# Designing a minibinder against an Mbt repeat protein

The target is an Mbt repeat protein from Strongyloidea.

Target sequence: KGEDPPFAPDDVTPDKIRSWNANENVSLGWKKGMRFELMDPLAQMFNELRVASVLEVLKGGYLRVGMDGPDVETECIPLHCTSPFMFPVGYARKYNIHLEGPNDTESFDWNDYLQQSGAVAAPEYLFRRTPERAYMDHFQVSVIGAKLEASDMCENHLVCPATVAAHKGRLLQIHFDGWEDSYDQLFDVQYVHVSQIIRIL

Starting binder sequence: MELKEDLKELKERLEVVKKETGDDKSFKRFEKAAEKFFKAVEENLDKNPNMQPFFYLFLINMPEVLESFVKFKLQ

The two are predicted to dock like this:
Amino acid sequence: KGEDPPFAPDDVTPDKIRSWNANENVSLGWKKGMRFELMDPLAQMFNELRVASVLEVLKGGYLRVGMDGPDVETECIPLHCTSPFMFPVGYARKYNIHLEGPNDTESFDWNDYLQQSGAVAAPEYLFRRTPERAYMDHFQVSVIGAKLEASDMCENHLVCPATVAAHKGRLLQIHFDGWEDSYDQLFDVQYVHVSQIIRIL
Amino acid sequence: MELKEDLKELKERLEVVKKETGDDKSFKRFEKAAEKFFKAVEENLDKNPNMQPFFYLFLINMPEVLESFVKFKLQ
């Protein structure tokens, strides 16, 4: 209803989050070669998006995806098509997020890239949709020594005062007090982990 | 301090997933990222306690990624 879904890493699976946007176990419409923007779930910082490709369409709604570049085939991961880490082409530009391209230049243009590669962008309807303001009405940020709400992974010792610095569509820009702005992180607004990190206790 | 217990649990989960996925090259990328993460914790935890929240950011995302490997292999 307007409450953030709870998430405890031990008790909650991605399936619970995925059911919010889709009831399908099949990745309808996704095709090998489609391009999108990826928040690398294995990155040390969540502050940029990467130019990415669908390398393989798997059963059960899963996709093998990779970040474009010389290592795309060896640095790939499987993700469900409803993954919160996947964004349509143009998302980074629309919300002023850094987009890292496959070449090492400081500029990247999707139109030129798609034309030169012959690839197509994954259509926007394939991506998770999130009501932009539904969950922000329930967030609070405070400074306290506290355990996380679900608490089963981070008990009593995680103290990280943080502020919601911006809304970037589905993403919240989270500023950690006492750190430079370059350490701000981007979290999906419906991802339970954000409420656990910034919850007032 | 609870980070040490969370790291132990992650290592245990990695062993289970490794057994189920074998030598899938996608899982090797995950293993490499986890090893880099464990090294960063070992080198910085005592010296930079303010880094602890960033270590937990990595841990929060792991269940979804690990589950993707399990569900992919079980299909």

Every structure and binding outcome here comes from computational prediction, and none has been measured.

## Binder helix 2 and its neighbours

What do p.Glu9Ile in binder helix 1 and p.Ala33Gly in helix 2 do to the starting design?

Result: The variant is predicted to bind worse, so the starting design stays. Neither sequence can be placed reliably on the target, which leaves no contacts to explain the difference. Glycine tends to loosen helices, but its effect cannot be separated from that of the isoleucine.

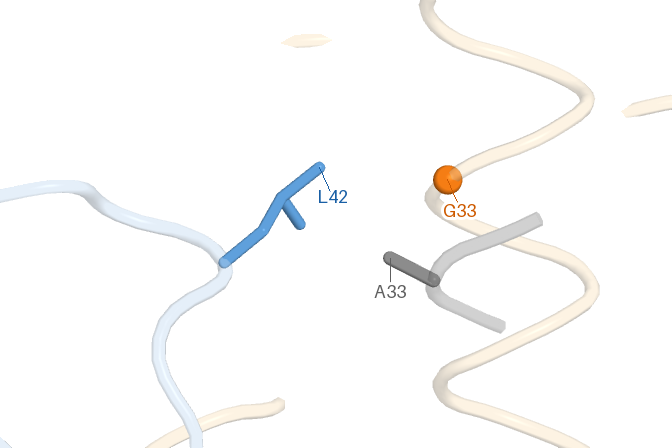
The binder change p.Ala33Gly is shown with target Leu42, with the old side chain in gray, the new one in orange and target residues in blue. The close-ups each come from a single predicted structure, whose polar contacts are dashed; the discussion ignores those that don't recur across predictions.

What happens with p.Arg29Tyr and p.Ala33Lys, a turn apart in binder helix 2?

Result: The predicted effect is large and positive, and both changes are carried forward. The binder now has a well-defined position on the target. Its Tyr29 hydrogen-bonds to target Asp40 and rests against target Leu42, Met67, Glu75 and Ile77, while its Lys33 also meets target Leu42. Tyrosine plausibly suits this mixed patch by offering a ring to the nonpolar groups and a hydroxyl to the acid, and lysine's long carbon stem can cover a leucine. Neither change is tested alone, so the credit belongs to the pair.

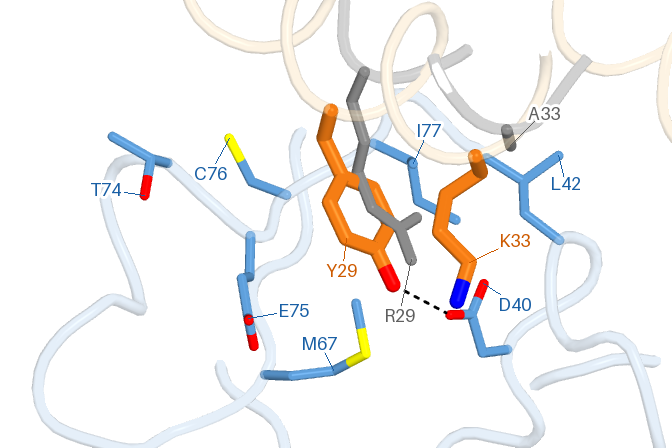
Binder changes p.Arg29Tyr and p.Ala33Lys appear with target residues including Asp40, Leu42, Met67, Glu75 and Ile77.

How does the binder respond to p.Ala40Leu in helix 2 with p.Leu57Val and p.Phe69Lys in helix 3?

Result: It is predicted to bind far worse than the best design so far, and the changes are dropped. The variant has no reliable placement. Previously, binder Leu57 sat against target Phe187 and Ile197, binder Phe69 covered target Pro78, and binder Ala40 only grazed target Gln44. Shortening the leucine and swapping a ring for a charge may both remove nonpolar support.

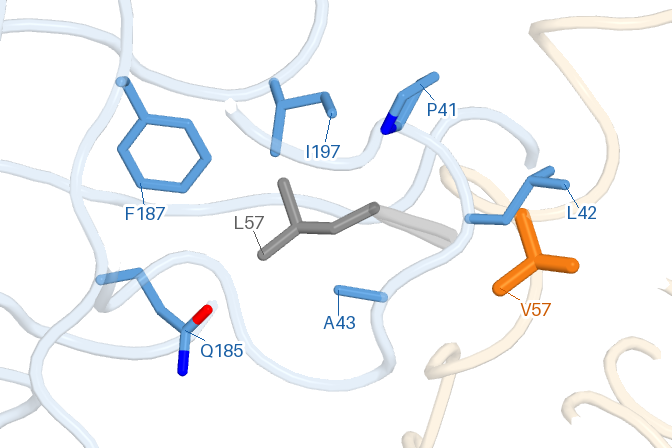
Binder change p.Leu57Val is laid onto the earlier design's pose, with target residues including Gln185, Phe187 and Ile197.

## The binder's loops and contact helices

What follows from p.Glu2Ser, in the binder's opening loop, and p.Tyr56Ala in helix 3?

Result: Predicted binding is about the same, and neither change is kept. Binder Glu2 lies against target Cys154 and Glu155, whereas serine only brushes the cysteine. Binder Ala56 still reaches target Met153, as the tyrosine did, and binder Gln75 loses contact with target Gly60. The larger side chains seem to add little here.

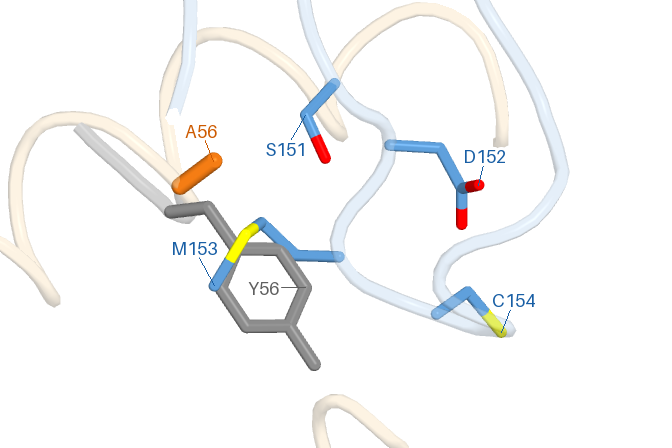
Binder change p.Tyr56Ala is shown with target Ser151, Asp152, Met153 and Cys154.

What is the effect of p.Lys25Tyr in a binder loop, combined with p.Tyr29Met and p.Lys36Leu in helix 2?

Result: The predicted effect is strongly negative, so the best design so far stands. The binder can no longer be positioned with confidence. Its Lys25 had formed a salt bridge with target Glu73, despite lying against the like-charged target Arg64, and its Lys36 had touched target Gln44. Tyrosine cannot supply that salt bridge, and methionine at binder position 29 lacks both the ring and the hydroxyl suited to target Asp40. Any of these losses could contribute.

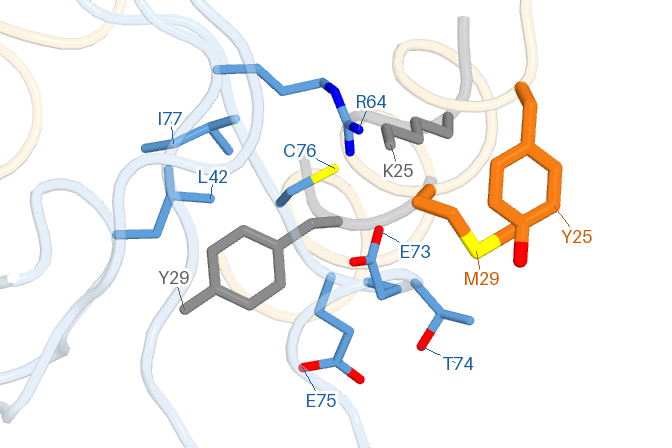
Binder changes p.Tyr29Met and p.Lys25Tyr appear with target residues including Leu42, Arg64, Glu73 and Glu75.

## Binder helix 3 and the adjoining helix 2

What does p.Met62Phe do on its own in binder helix 3?

Result: The predicted effect is roughly neutral, and methionine stays. Either side chain contacts target Leu42, suggesting that both hydrophobic shapes fit. Elsewhere, binder Phe58 loses target Leu42 and binder Gln75 loses target Gly60, at no evident net cost.

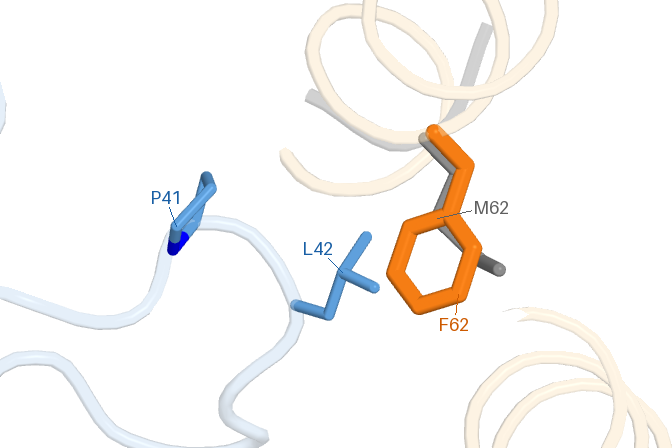
Binder change p.Met62Phe is drawn with target Pro41 and Leu42.

How does p.Gln52Ala, near the start of binder helix 3, affect the design?

Result: Predicted binding is essentially unchanged, and the change is not adopted. Binder Gln52 only skims target Asp152 and Leu158, and alanine makes no lasting contact. Binder Met51 also parts from target Trp179. In this design, the glutamine appears to have little to lose.

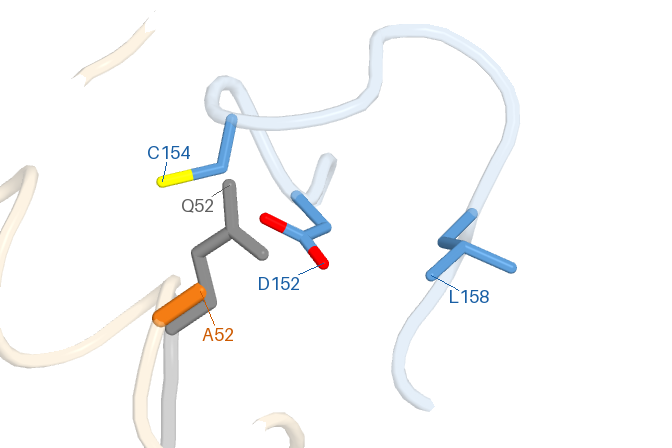
Binder change p.Gln52Ala is shown with target Asp152, Cys154 and Leu158.

What happens when p.Phe30Asn in binder helix 2 joins p.Leu57Lys and p.Phe58Asp in helix 3?

Result: This variant is predicted to bind far worse and is set aside. Before the changes, binder Phe30 meets target Leu42, binder Leu57 meets target Phe187 and Ile197, and binder Phe58 lies along target Leu42, Ala43 and Gln44. Afterwards, the binder sits differently and none of the replacements holds a contact. Burying polar or charged groups without partners is costly, which probably makes the earlier arrangement unfavorable.

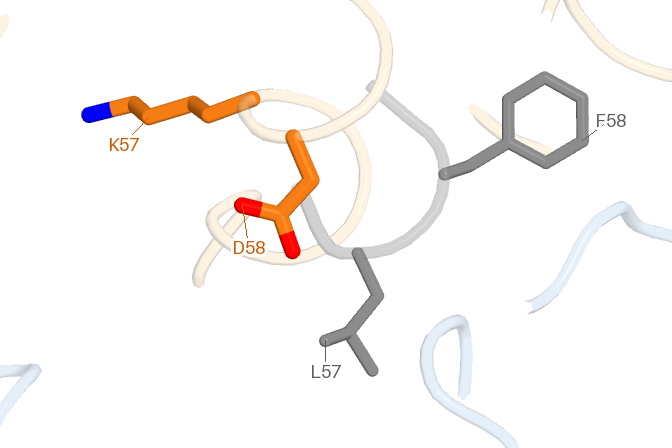
Binder changes p.Phe58Asp and p.Leu57Lys are shown with the old binder laid onto the new pose, where no target residue is close enough to draw.

## Around target Gln44, Cys76 and Pro41

What comes of p.Ala40Tyr in binder helix 2?

Result: The variant is predicted to bind about as well as the best design so far, which keeps its alanine. Tyrosine, like alanine, only grazes target Gln44, while binder Met62 loses contact with target Leu42. The position seems to lie at the rim, where a ring finds room but little to hold.

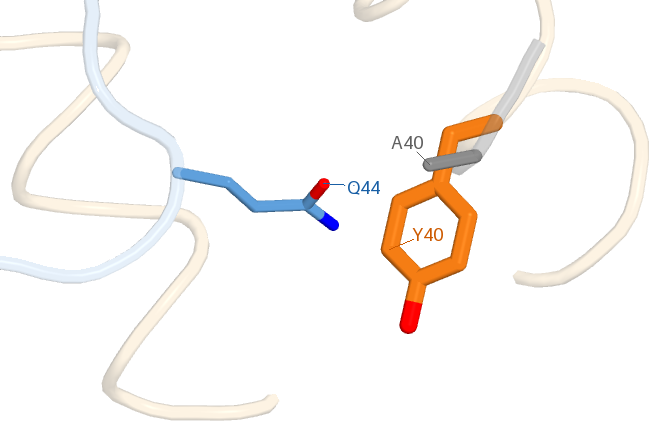
Binder change p.Ala40Tyr appears with target Gln44.

What does p.Ser26Gly do in the loop leading into binder helix 2?

Result: The design is predicted to bind better, and Gly26 is carried forward. Serine hydrogen-bonds to target Arg64 and rests against target Cys76, while glycine only brushes target Thr74 and Cys76. The salt bridge from binder Asp24 to target Arg64 disappears too, as does the contact of binder Tyr29 with target Ile77. In exchange, binder Lys25, Leu57 and Val65 gain contacts with target Cys76, Gln185 and Ile77, respectively. A smaller, more flexible loop residue may let the helices settle in a way that outweighs the lost polar bonds.

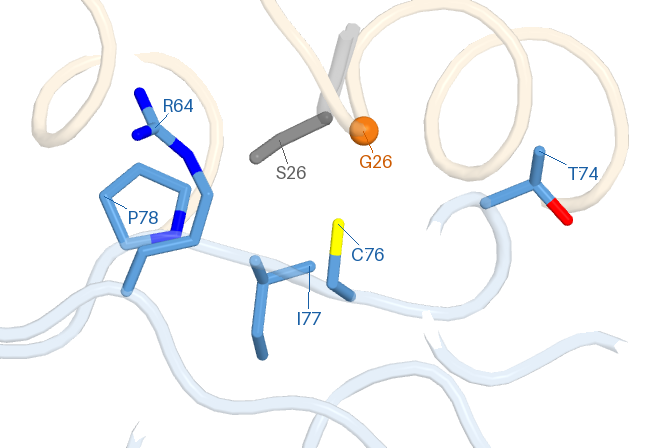
Binder change p.Ser26Gly is shown with target Arg64, Thr74, Cys76, Ile77 and Pro78.

How do p.Phe30Ile in binder helix 2 and p.Gln52Lys and p.Asn61Leu in helix 3 fare together?

Result: Their predicted effect is large and negative, and none is kept. Binder Asn61 hydrogen-bonds to the backbone of target Pro41. Leucine retains contact with target Phe46 and Phe85 and adds target Tyr191, but its side chain cannot make that bond. Binder Ile30 scarcely reaches target Leu42, which the phenylalanine covered, and binder Lys52 skims target Leu158 much as glutamine did.

Binder Lys25 also loses its contacts, including the salt bridge to target Glu73, although binder Lys32 gains one to target Glu75 and binder Tyr29 regains target Ile77. A looser fit around target Pro41 and Leu42 is a plausible cause, but no single change is isolated.

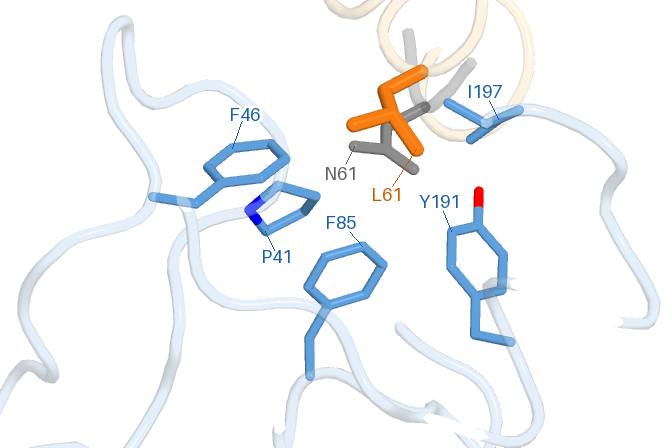
Binder change p.Asn61Leu is drawn with target Pro41, Phe46, Phe85, Tyr191 and Ile197.

What about p.Lys33Gly in binder helix 2 with p.Gln52Leu in helix 3?

Result: The variant is predicted to bind far worse, and both changes are discarded. Binder position 33 loses its contact with target Leu42, and position 52 its faint touch on target Leu158. The binder shifts, separating its Asn61 from target Pro41, hydrogen bond included, and its Val65 from target Leu42. Glycine may both uncover the target leucine and weaken helix 2. The earlier Gly33 variant also fares worse, though it too carries a second change.

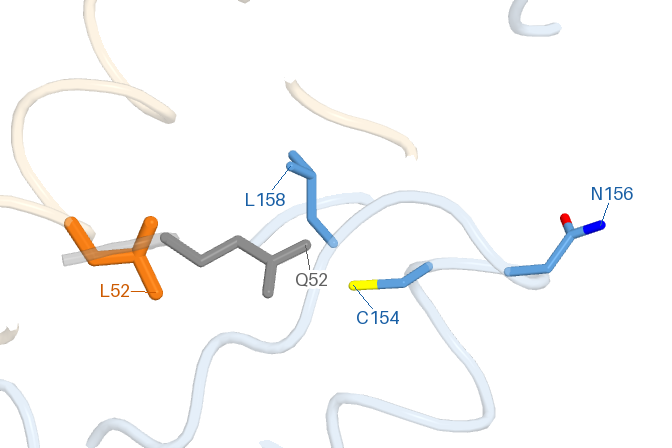
Binder change p.Gln52Leu appears with target Cys154, Asn156 and Leu158.

## Along binder helix 3, from target Asp152 to Tyr62

What is the combined effect of p.Glu2Ser in the binder's opening loop, p.Ala34Thr in helix 2 and p.Met62Phe in helix 3?

Result: The predicted effect is positive, and all three changes enter the best design so far. Their own contacts do not explain the gain. Binder Ser2 gives up target Glu155, position 34 has no lasting target contact before or after, and binder Phe62 meets target Leu42 as methionine did.

Farther away, binder Gln52 gains a hydrogen bond to target Asp152 and firmer contact with target Leu158, and binder Pro53 reaches target Ala150. Binder Phe54, Leu57 and Asn61 lose target Tyr183, Gln185 and Phe46, respectively. Helix 3 may be seated a little differently. Ser2 and Phe62 each appear earlier in neutral variants, but those lack Gly26, so Thr34 cannot take sole credit.

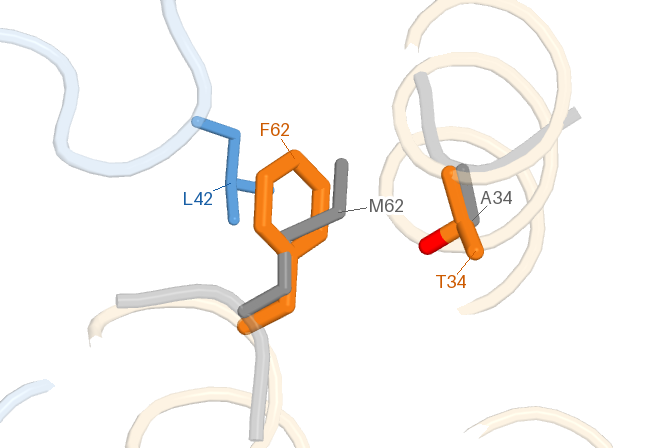
Binder changes p.Met62Phe and p.Ala34Thr are shown with target Leu42.

What do p.Asp6Met in binder helix 1 and p.Pro53Ile in helix 3 do?

Result: The binder is predicted to bind worse, so neither is retained. Its position 6 makes no lasting target contact in either form. Binder Pro53 nestles among target Ala150, Ser151, Asp152, Leu158, Val159 and Cys160, of which isoleucine keeps only Ala150, Ser151 and Cys160. Binder Gln52 loses its hydrogen bond to target Asp152 and binder Leu57 loses target Ile198, while binder Asp24 regains its salt bridge to target Arg64. Proline's compact ring, well tolerated at the start of a helix, probably fits here better than a branched chain.

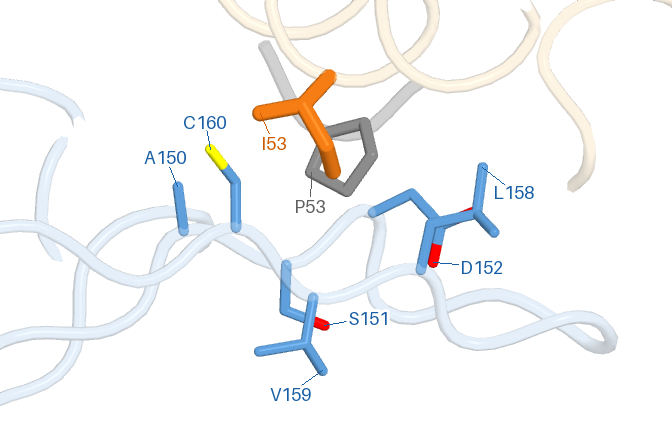
Binder change p.Pro53Ile is drawn with target Ala150, Ser151, Asp152, Leu158, Val159 and Cys160.

How does p.Lys71Asn, toward the other end of binder helix 3, affect the design?

Result: Its predicted effect is negative, and lysine stays. Asparagine keeps the contact with target Tyr62 and even adds a hydrogen bond to it, yet distant binder Pro53 loses target Ala150 and Asp152. The shorter side chain may tilt the helix, making a local bond at the expense of the fit elsewhere.

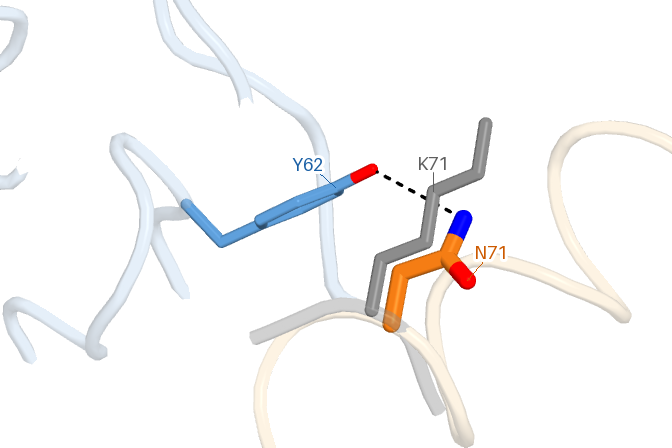
Binder change p.Lys71Asn appears with target Tyr62.

What happens when p.Pro53Ile is paired with p.Glu64Ile, both in binder helix 3?

Result: The pair is predicted to bind worse and is not carried forward. Binder Ile53 loses proline's contacts with target Leu158, Val159 and Cys160. Binder Ile64 rests against target Tyr191, where glutamate only brushed target Tyr191 and His193.

Binder Gln52 again loses its hydrogen bond to target Asp152, and binder Lys36 and Leu57 lose target Gln44 and Phe176, respectively. A salt bridge from binder Asp24 to target Arg64 and contacts from binder Phe54 and Leu57 to target Tyr183 and Gln185 apparently do not compensate. The recurring pattern points to the loss of proline, although that change is never tested alone.

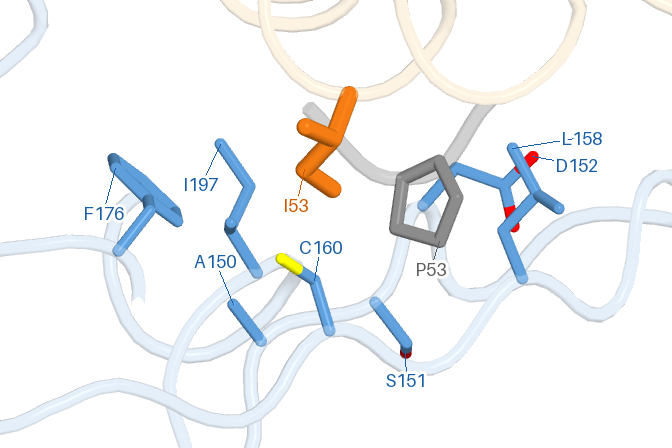
Binder change p.Pro53Ile is shown with target residues including Ala150, Ser151, Asp152, Leu158 and Cys160.

## The whole interface

The best design overall carries p.Glu2Ser, p.Ser26Gly, p.Arg29Tyr, p.Ala33Lys, p.Ala34Thr and p.Met62Phe. It is predicted to bind far better than the starting design, with a confidently modelled interface.

Final binder sequence: MSLKEDLKELKERLEVVKKETGDDKGFKYFEKKTEKFFKAVEENLDKNPNMQPFFYLFLINFPEVLESFVKFKLQ

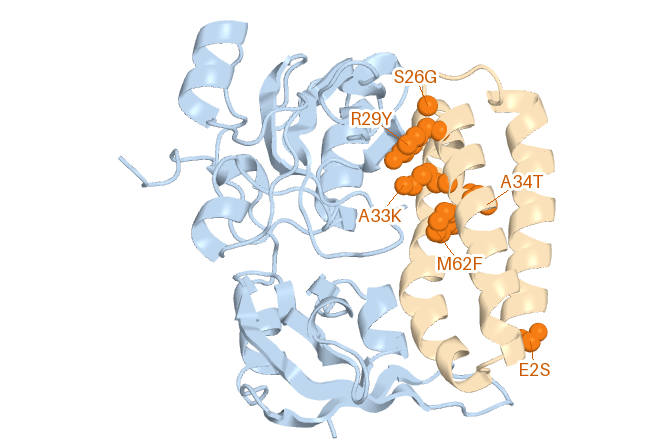
The final complex is shown with the target in pale blue, the binder in pale orange and side chains that differ from the start as orange spheres.

The predictions favor a binder that surrounds target Leu42 with rings and long carbon chains, here binder Tyr29, Phe30, Lys33, Phe62 and Val65. Beside this cluster, they favor hydrogen-bond donors: binder Tyr29 for target Asp40, and binder Asn61 for the backbone of target Pro41. The nearby binder loop does well with flexible Gly26 and positive Lys25, which faces target Glu73.

Along binder helix 3, the favored pattern is compact Pro53 against the target strands bearing Ala150 and Cys160, hydrophobic Leu57, Phe58 and Phe69, and long Lys71 beside target Tyr62. Binder positions 2, 40 and 56 appear more tolerant, and position 62 accepts methionine or phenylalanine.

The predictions disfavor variants that put charged or polar groups on the binder's hydrophobic face, place glycine at its position 33, or replace its Tyr29, Pro53 or Asn61, though these lessons rest on combined changes. Overall, they favor keeping both contact helices well seated over adding an individual hydrogen bond or salt bridge.